# Designing a minibinder for a Smittium culicis polymerase

The target is the RNA-directed DNA polymerase from mobile element jockey, from Smittium culicis, or possibly one domain of it: MGISLIPTIIKLLAKIVATKLAAIDIKYKLIAKEQAGFRNFEECVAQATTLYEFARRRKIKNLQTWICFVDYSKAYDRVPHMALTHKLLSIGIGGKLLNVISGMYYDPKISVRINDEISESSEYHCGVRQGCPTSPILFDLYINDIFSDVLGVGVPSIPNRISGLLYADDAVVLVDSAQNLQISLYVISTWSDAWEMAVNAFKCAIIAINYDDAVEMTLQRQTIRTADNYTYLSFIMNSK

The starting design is a 70-residue minibinder: SRRLARAIRRQKRRLQRHFQAAQAVDRRLAASDGDGEDDEEDEARDRELAALVRRDLRVLRELQDEQERQ

The binder's two helices lie across a target helix bearing Q179, I183, Y186 and V187, and reach loops carrying D149, L151, R161 and R221. Throughout, residues numbered up to 70 belong to the binder, and higher numbers to the target. All structures and binding effects here are computed estimates that experiments would have to confirm.

## 1. A50G and L57T

In the second helix, A50 rests on Y186, and L57 on D149, L151, I183 and V187. Tighter or looser binding after A50G and L57T?

Result: Neither, really, by prediction, so the starting design remains the running best. G50 only grazes the target, while T57 trades I183 and V187 for V150. A new hydrogen bond from R61 to the F147 backbone may offset the lost packing.

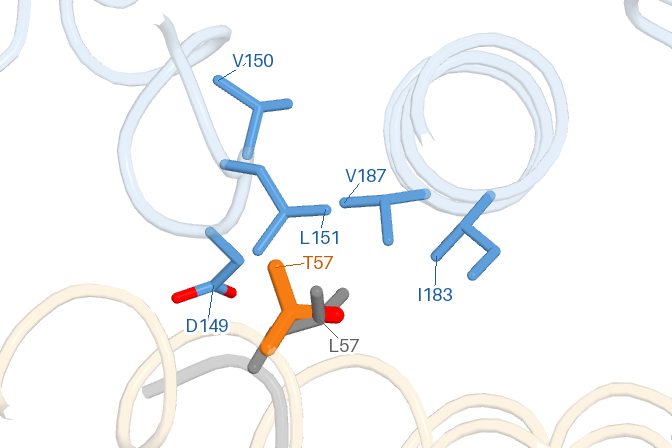
L57T, with the old side chain gray, the new one orange, and target D149, V150, L151, I183 and V187 blue. In every panel, a dashed line is a polar contact in that particular model; the text counts only contacts that most of the models share.

## 2. R58Y and L60F

R58 forms a salt bridge with D149, and L60 leans on L151. Do R58Y and L60F hurt binding?

Result: Yes, predicted binding suffers badly, and the mutant cannot be placed reliably on the target. Lost charge pairing or crowding by the rings could be responsible.

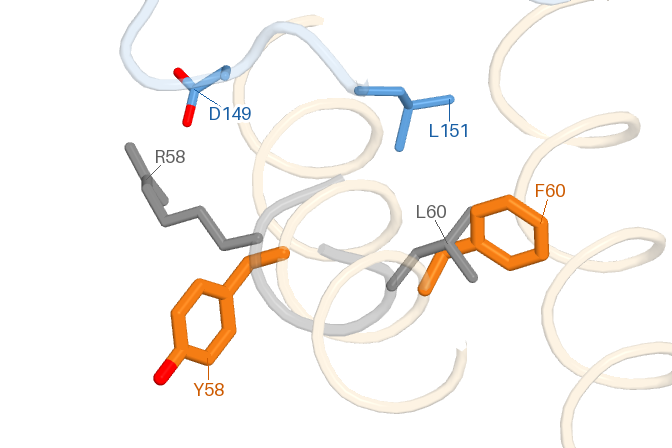
R58Y and L60F beside target D149 and L151.

## 3. L60F and R61S

L60 and R61 both touch L151, and R61 hydrogen-bonds to S163 and the V150 backbone. Is it true that L60F and R61S would leave binding unaffected?

Result: No, binding is expected to drop sharply, with no dependable bound arrangement. L60F is shared with mutant 2 and so is suspect, but serine may also be too short to reach the loop.

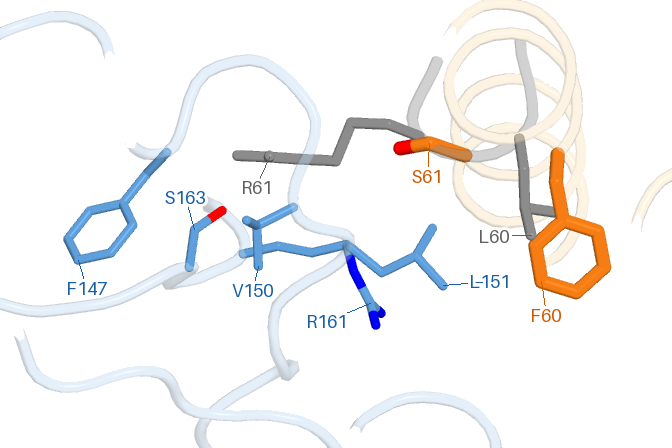
L60F and R61S near target V150, L151 and S163.

## 4. D46F and L57T

D46, in the second helix, only brushes Y186, while L57 spans D149, L151, I183 and V187. If the binder carried D46F and L57T, would binding get stronger?

Result: Yes, modelled binding strengthens, and this becomes the running best. F46 lies against Y186, T57 again shifts toward V150, and D26 exchanges its R221 salt bridge for a hydrogen bond to Y186. Aromatic packing is a plausible cause, though neither replacement is tested alone.

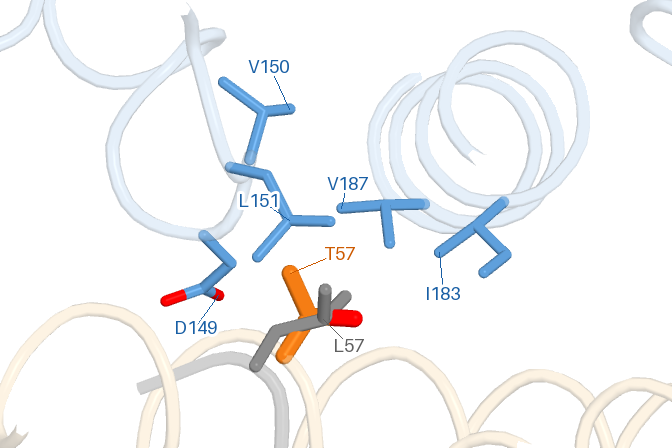
L57T among target D149, V150, L151, I183 and V187.

## 5. R61K and D65E

R61 now hydrogen-bonds to S163 and nearby backbone, but sits close to the likewise positive R161. D65 has no lasting target contact. Do R61K and D65E leave affinity intact?

Result: Predicted affinity actually increases, and both are carried forward. K61 bonds to S163 and the backbone of F147, S148 and V150, E68 regains a salt bridge with R161, and E65 stays free. Lysine may fit this loop with less repulsion from R161.

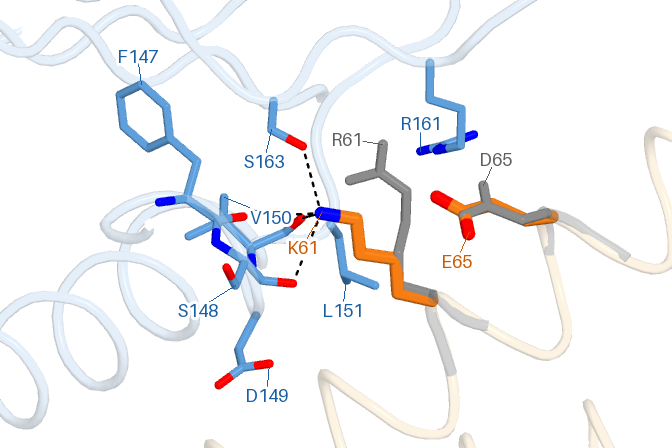
R61K and D65E with target F147, S148, V150, R161 and S163.

## 6. F19V and D26F

In the first helix, F19 nestles among Q179, Q182, I183 and Y186, while D26 hydrogen-bonds to Y186 and T218. Tighter or looser binding after F19V and D26F?

Result: Far looser, by prediction, with no trustworthy placement. Valine probably covers too little surface, and a phenylalanine side chain cannot supply aspartate's hydrogen bonds.

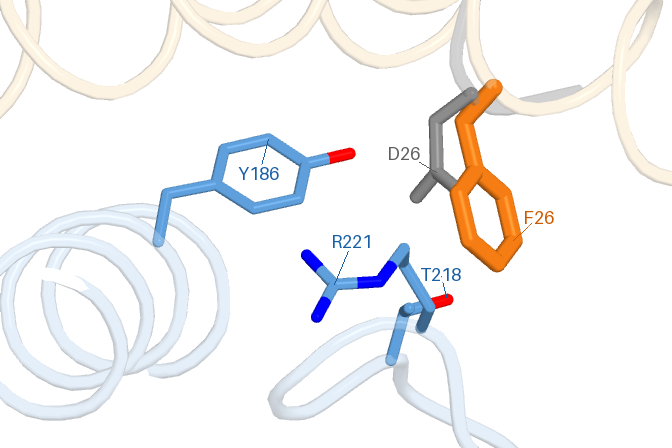
D26F laid onto the earlier design's pose, near target Y186, T218 and R221.

## 7. A50G

In the running best, A50 makes only glancing contact with T190. Does A50G hurt binding?

Result: Yes, computed binding falls steeply, and the binder's position becomes uncertain. So faint a contact does not explain this. Glycine may destabilize the helix, but mutant 1 tolerates it, so any such cost seems to depend on the surrounding sequence.

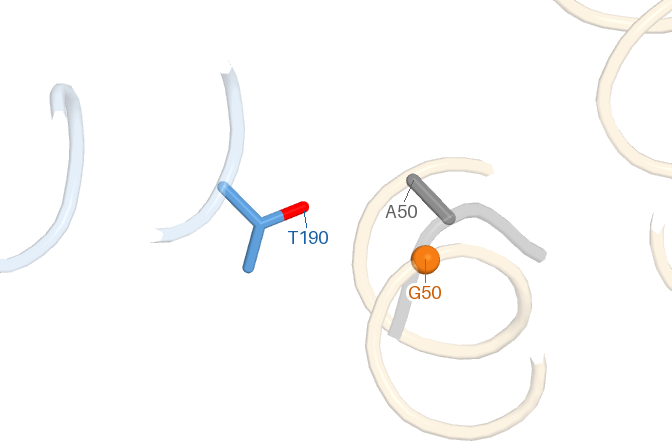
A50G next to target T190.

## 8. F19D and A22V

F19 covers the target helix from Q179 to Y186, and A22 touches Y186. Is it true that F19D and A22V would leave binding unaffected?

Result: No, a large drop is predicted, and no convincing complex emerges. Burying a charge beside I183 is probably costly, and valine may crowd Y186.

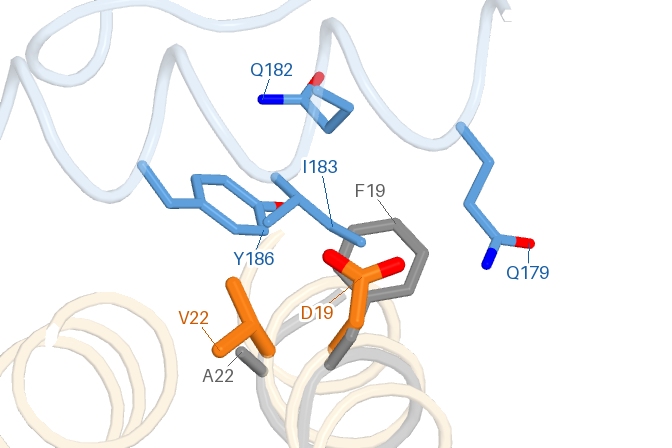
F19D and A22V laid onto the earlier design's pose, with target Q179, Q182, I183 and Y186.

## 9. F19L and R58H

F19 sits on the patch around I183, and R58 lies against D149. If the binder carried F19L and R58H, would binding get stronger?

Result: No, it is predicted to weaken greatly instead, leaving the arrangement unclear. Hydrophobic leucine may be no substitute for a broad ring, although the shorter, mostly neutral histidine could also be responsible.

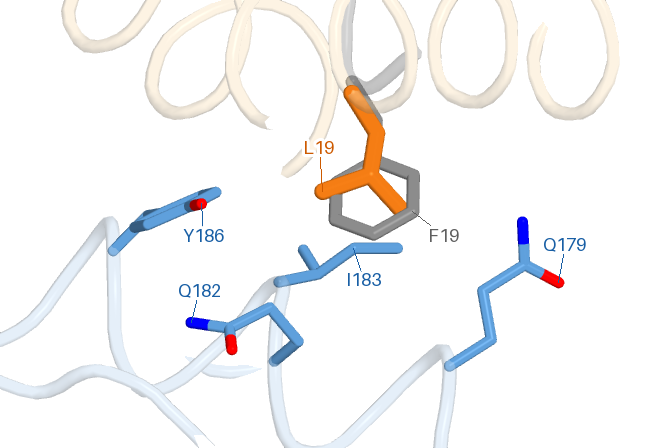
F19L facing target Q179, Q182, I183 and Y186.

## 10. F19S and V53F

F19 presses against the target helix, where V53 only skims I183 and V187. Do F19S and V53F leave affinity intact?

Result: No, predicted affinity drops heavily, with no reliable structure to inspect. Serine probably forfeits the ring's packing, and a ring at 53 apparently fails to compensate or adds a clash.

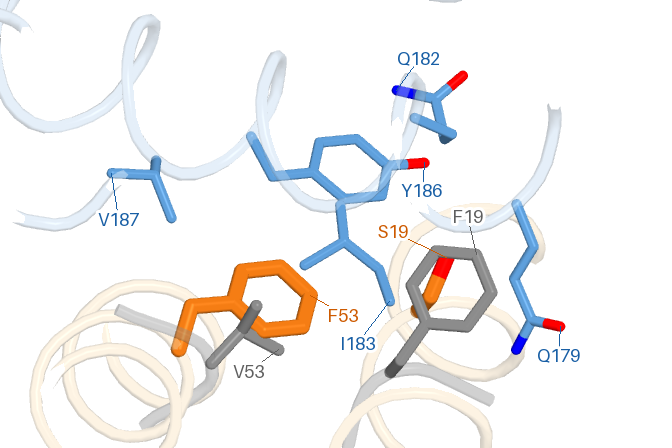
F19S and V53F near target I183, Y186 and V187.

## 11. T57W and K61I

T57 touches V150 and L151, and K61 bonds to S163 and the neighboring backbone. Tighter or looser binding after T57W and K61I?

Result: Much looser in the prediction, which finds no clear placement. Tryptophan may be too large here, and isoleucine lacks lysine's hydrogen-bonding tip.

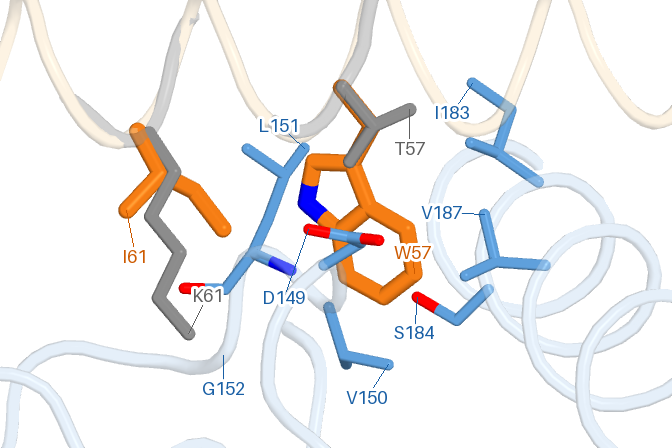
T57W and K61I laid onto the earlier design's pose, near target V150, L151, I183 and V187.

## 12. F46W

F46 rests its ring on Y186. Does F46W hurt binding?

Result: No, it helps predicted binding greatly and joins the running best. W46 keeps Y186 and also reaches S189, while L29 settles against R221. This lone replacement earns the credit, probably because its larger ring covers more of the target helix.

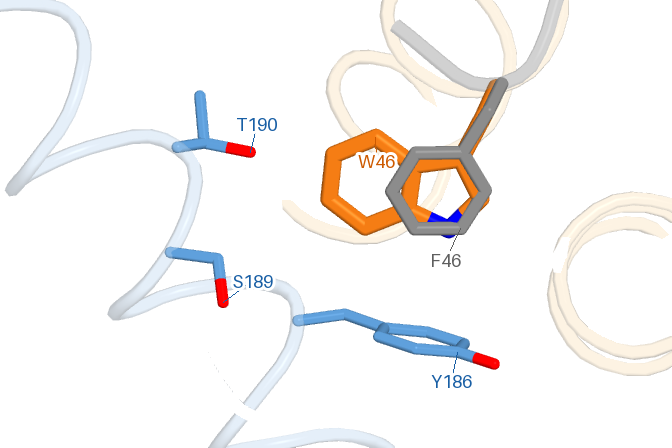
F46W beside target Y186, S189 and T190.

## 13. D38A

D38, early in the second helix, has no persistent contact with the target. Is it true that D38A would leave binding unaffected?

Result: Yes, computed binding is essentially unaffected, and the running best keeps D38. Alanine also stays clear of the target, which likely explains the indifference.

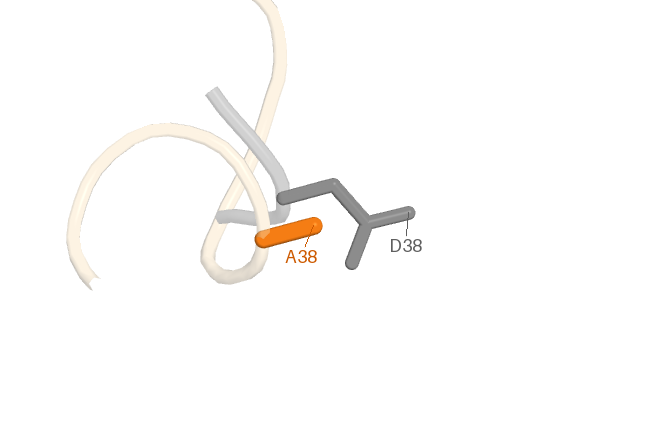
D38A, with no target residue close enough to draw.

## 14. Q16N and Q64L

Q16 hydrogen-bonds to Q179, while Q64 scarcely reaches L151 and R161. If the binder carried Q16N and Q64L, would binding get stronger?

Result: Yes, it is expected to get stronger, and both are kept. N16 preserves the hydrogen bond, and L64 fits against L151 and R161. Q23 also meets Y186, and E65 meets R161. Added hydrophobic packing at 64 is a plausible reason, though it is not isolated.

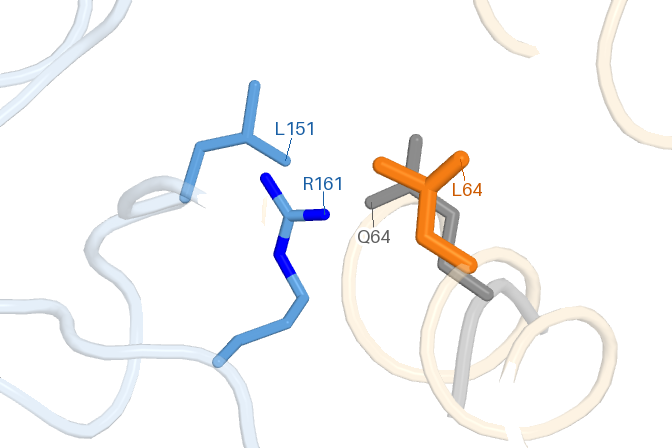
Q64L with target L151 and R161.

## 15. L15T and R58E

L15 lies on I183, and R58 pairs its charge with D149. Do L15T and R58E leave affinity intact?

Result: No, modelled affinity drops sharply. T15 nearly loses I183, E58 puts a negative charge beside D149, and D26 loses the R221 salt bridge it has in the running best. Repulsion and poorer packing may both contribute.

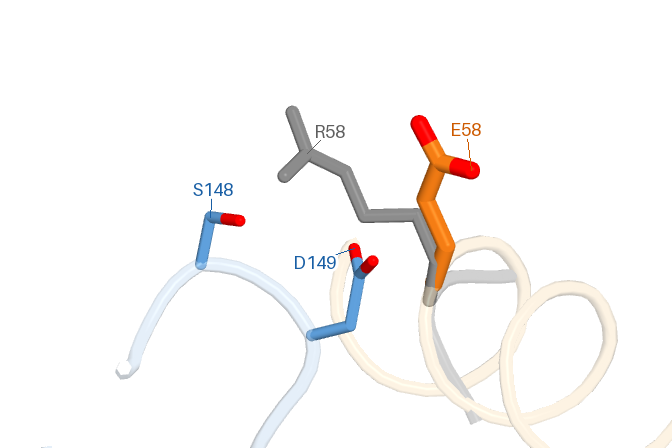
R58E near target S148 and D149.

## 16. R54Q and R58Q

R54 and R58 both form salt bridges with D149, and R54 also touches V187. Tighter or looser binding after R54Q and R58Q?

Result: Neither, really: predicted binding is about the same, and the arginines stay. Both glutamines remain against D149, and Q54 hydrogen-bonds to it. Neutral polar contact seems able to stand in for the salt bridges.

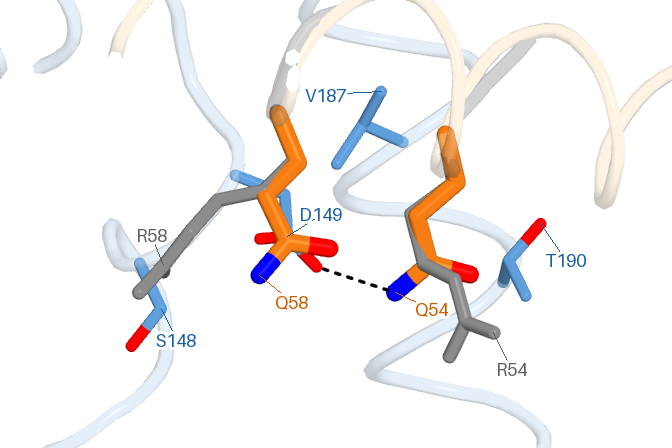
R54Q and R58Q with target S148, D149, V187 and T190.

## 17. D26R

D26 hydrogen-bonds to Y186 and T218 and forms a salt bridge with R221. Does D26R hurt binding?

Result: Yes, it hurts predicted binding severely. R26 rests on D193, close to the positive R221. The binder shifts, so that N16 and F19 lose Q179 while K12 picks it up. Charge repulsion and lost hydrogen bonds probably drive the move.

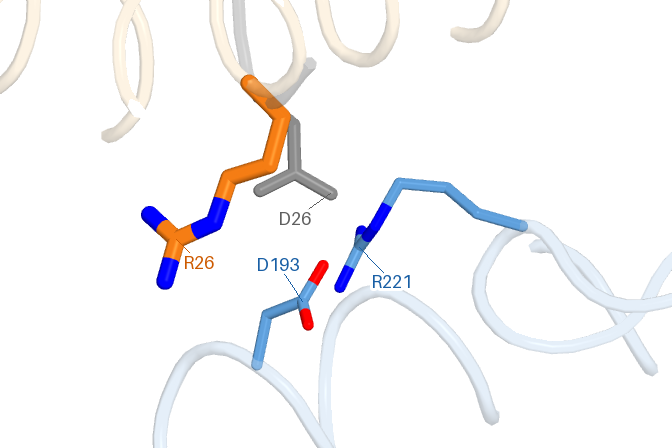
D26R with target D193 and R221, the old binder laid onto the new pose.

## 18. R54K and K61W

R54 contacts D149 and V187, and K61 bonds to S163 and the backbone of F147, S148 and V150. Is it true that R54K and K61W would leave binding unaffected?

Result: No, binding is predicted to drop a long way. K54 keeps arginine's contacts, whereas W61 gives up the hydrogen bonds and lies on L151, which L64 loses. That points to position 61 without proving it.

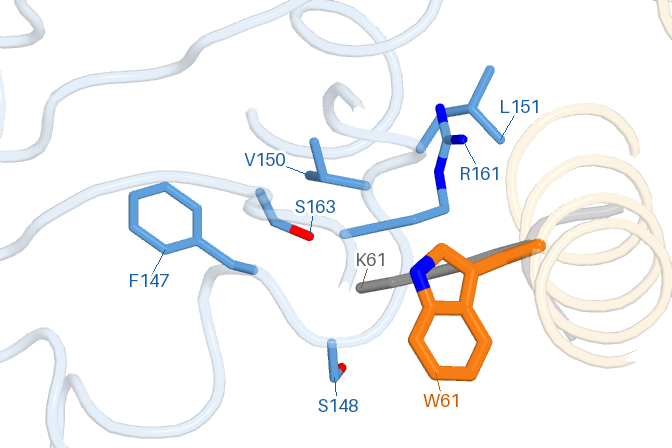
K61W among target F147, S148, V150, L151 and S163.

## What this target wants

The best design overall is mutant 14: SRRLARAIRRQKRRLNRHFQAAQAVDRRLAASDGDGEDDEEDEARWRELAALVRRDTRVLKELLEEQERQ

It carries Q16N, D46W, L57T, R61K, Q64L and D65E. Its interface is modelled with confidence, and it is predicted to bind far better than the starting design.

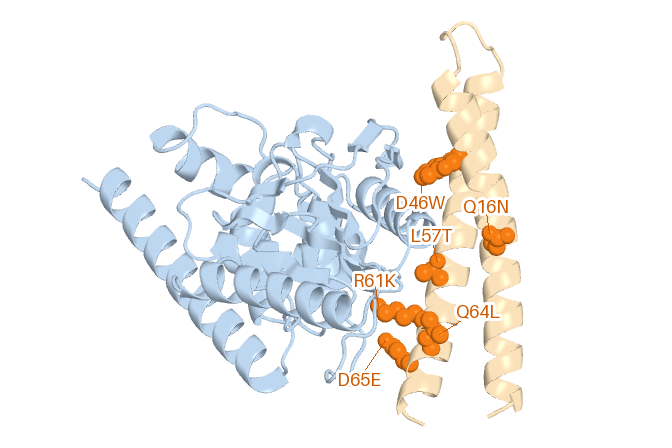
The final complex, with the target pale blue, the binder pale orange and side chains that differ from the start as orange spheres.

The predictions favor broad aromatic rings on the target helix around I183 and Y186: tryptophan at 46 and phenylalanine at 19, supported by L15 and A22. The evidence for 46 is direct, whereas F19 is only ever replaced alongside another residue. Nearby, they favor aspartate at 26, facing Y186, T218 and R221.

Along the target loops, they favor lysine at 61 for backbone hydrogen bonds, with the modestly sized T57, L60 and L64 around L151. Positions 54 and 58 accept arginines or glutamines beside D149.

The clearest things to avoid are arginine at 26 and, in the improved binder, glycine at 50. Paired replacements also caution against a smaller residue at 19, a negative charge at 58, and bulky rings at 53, 57, 60 or 61.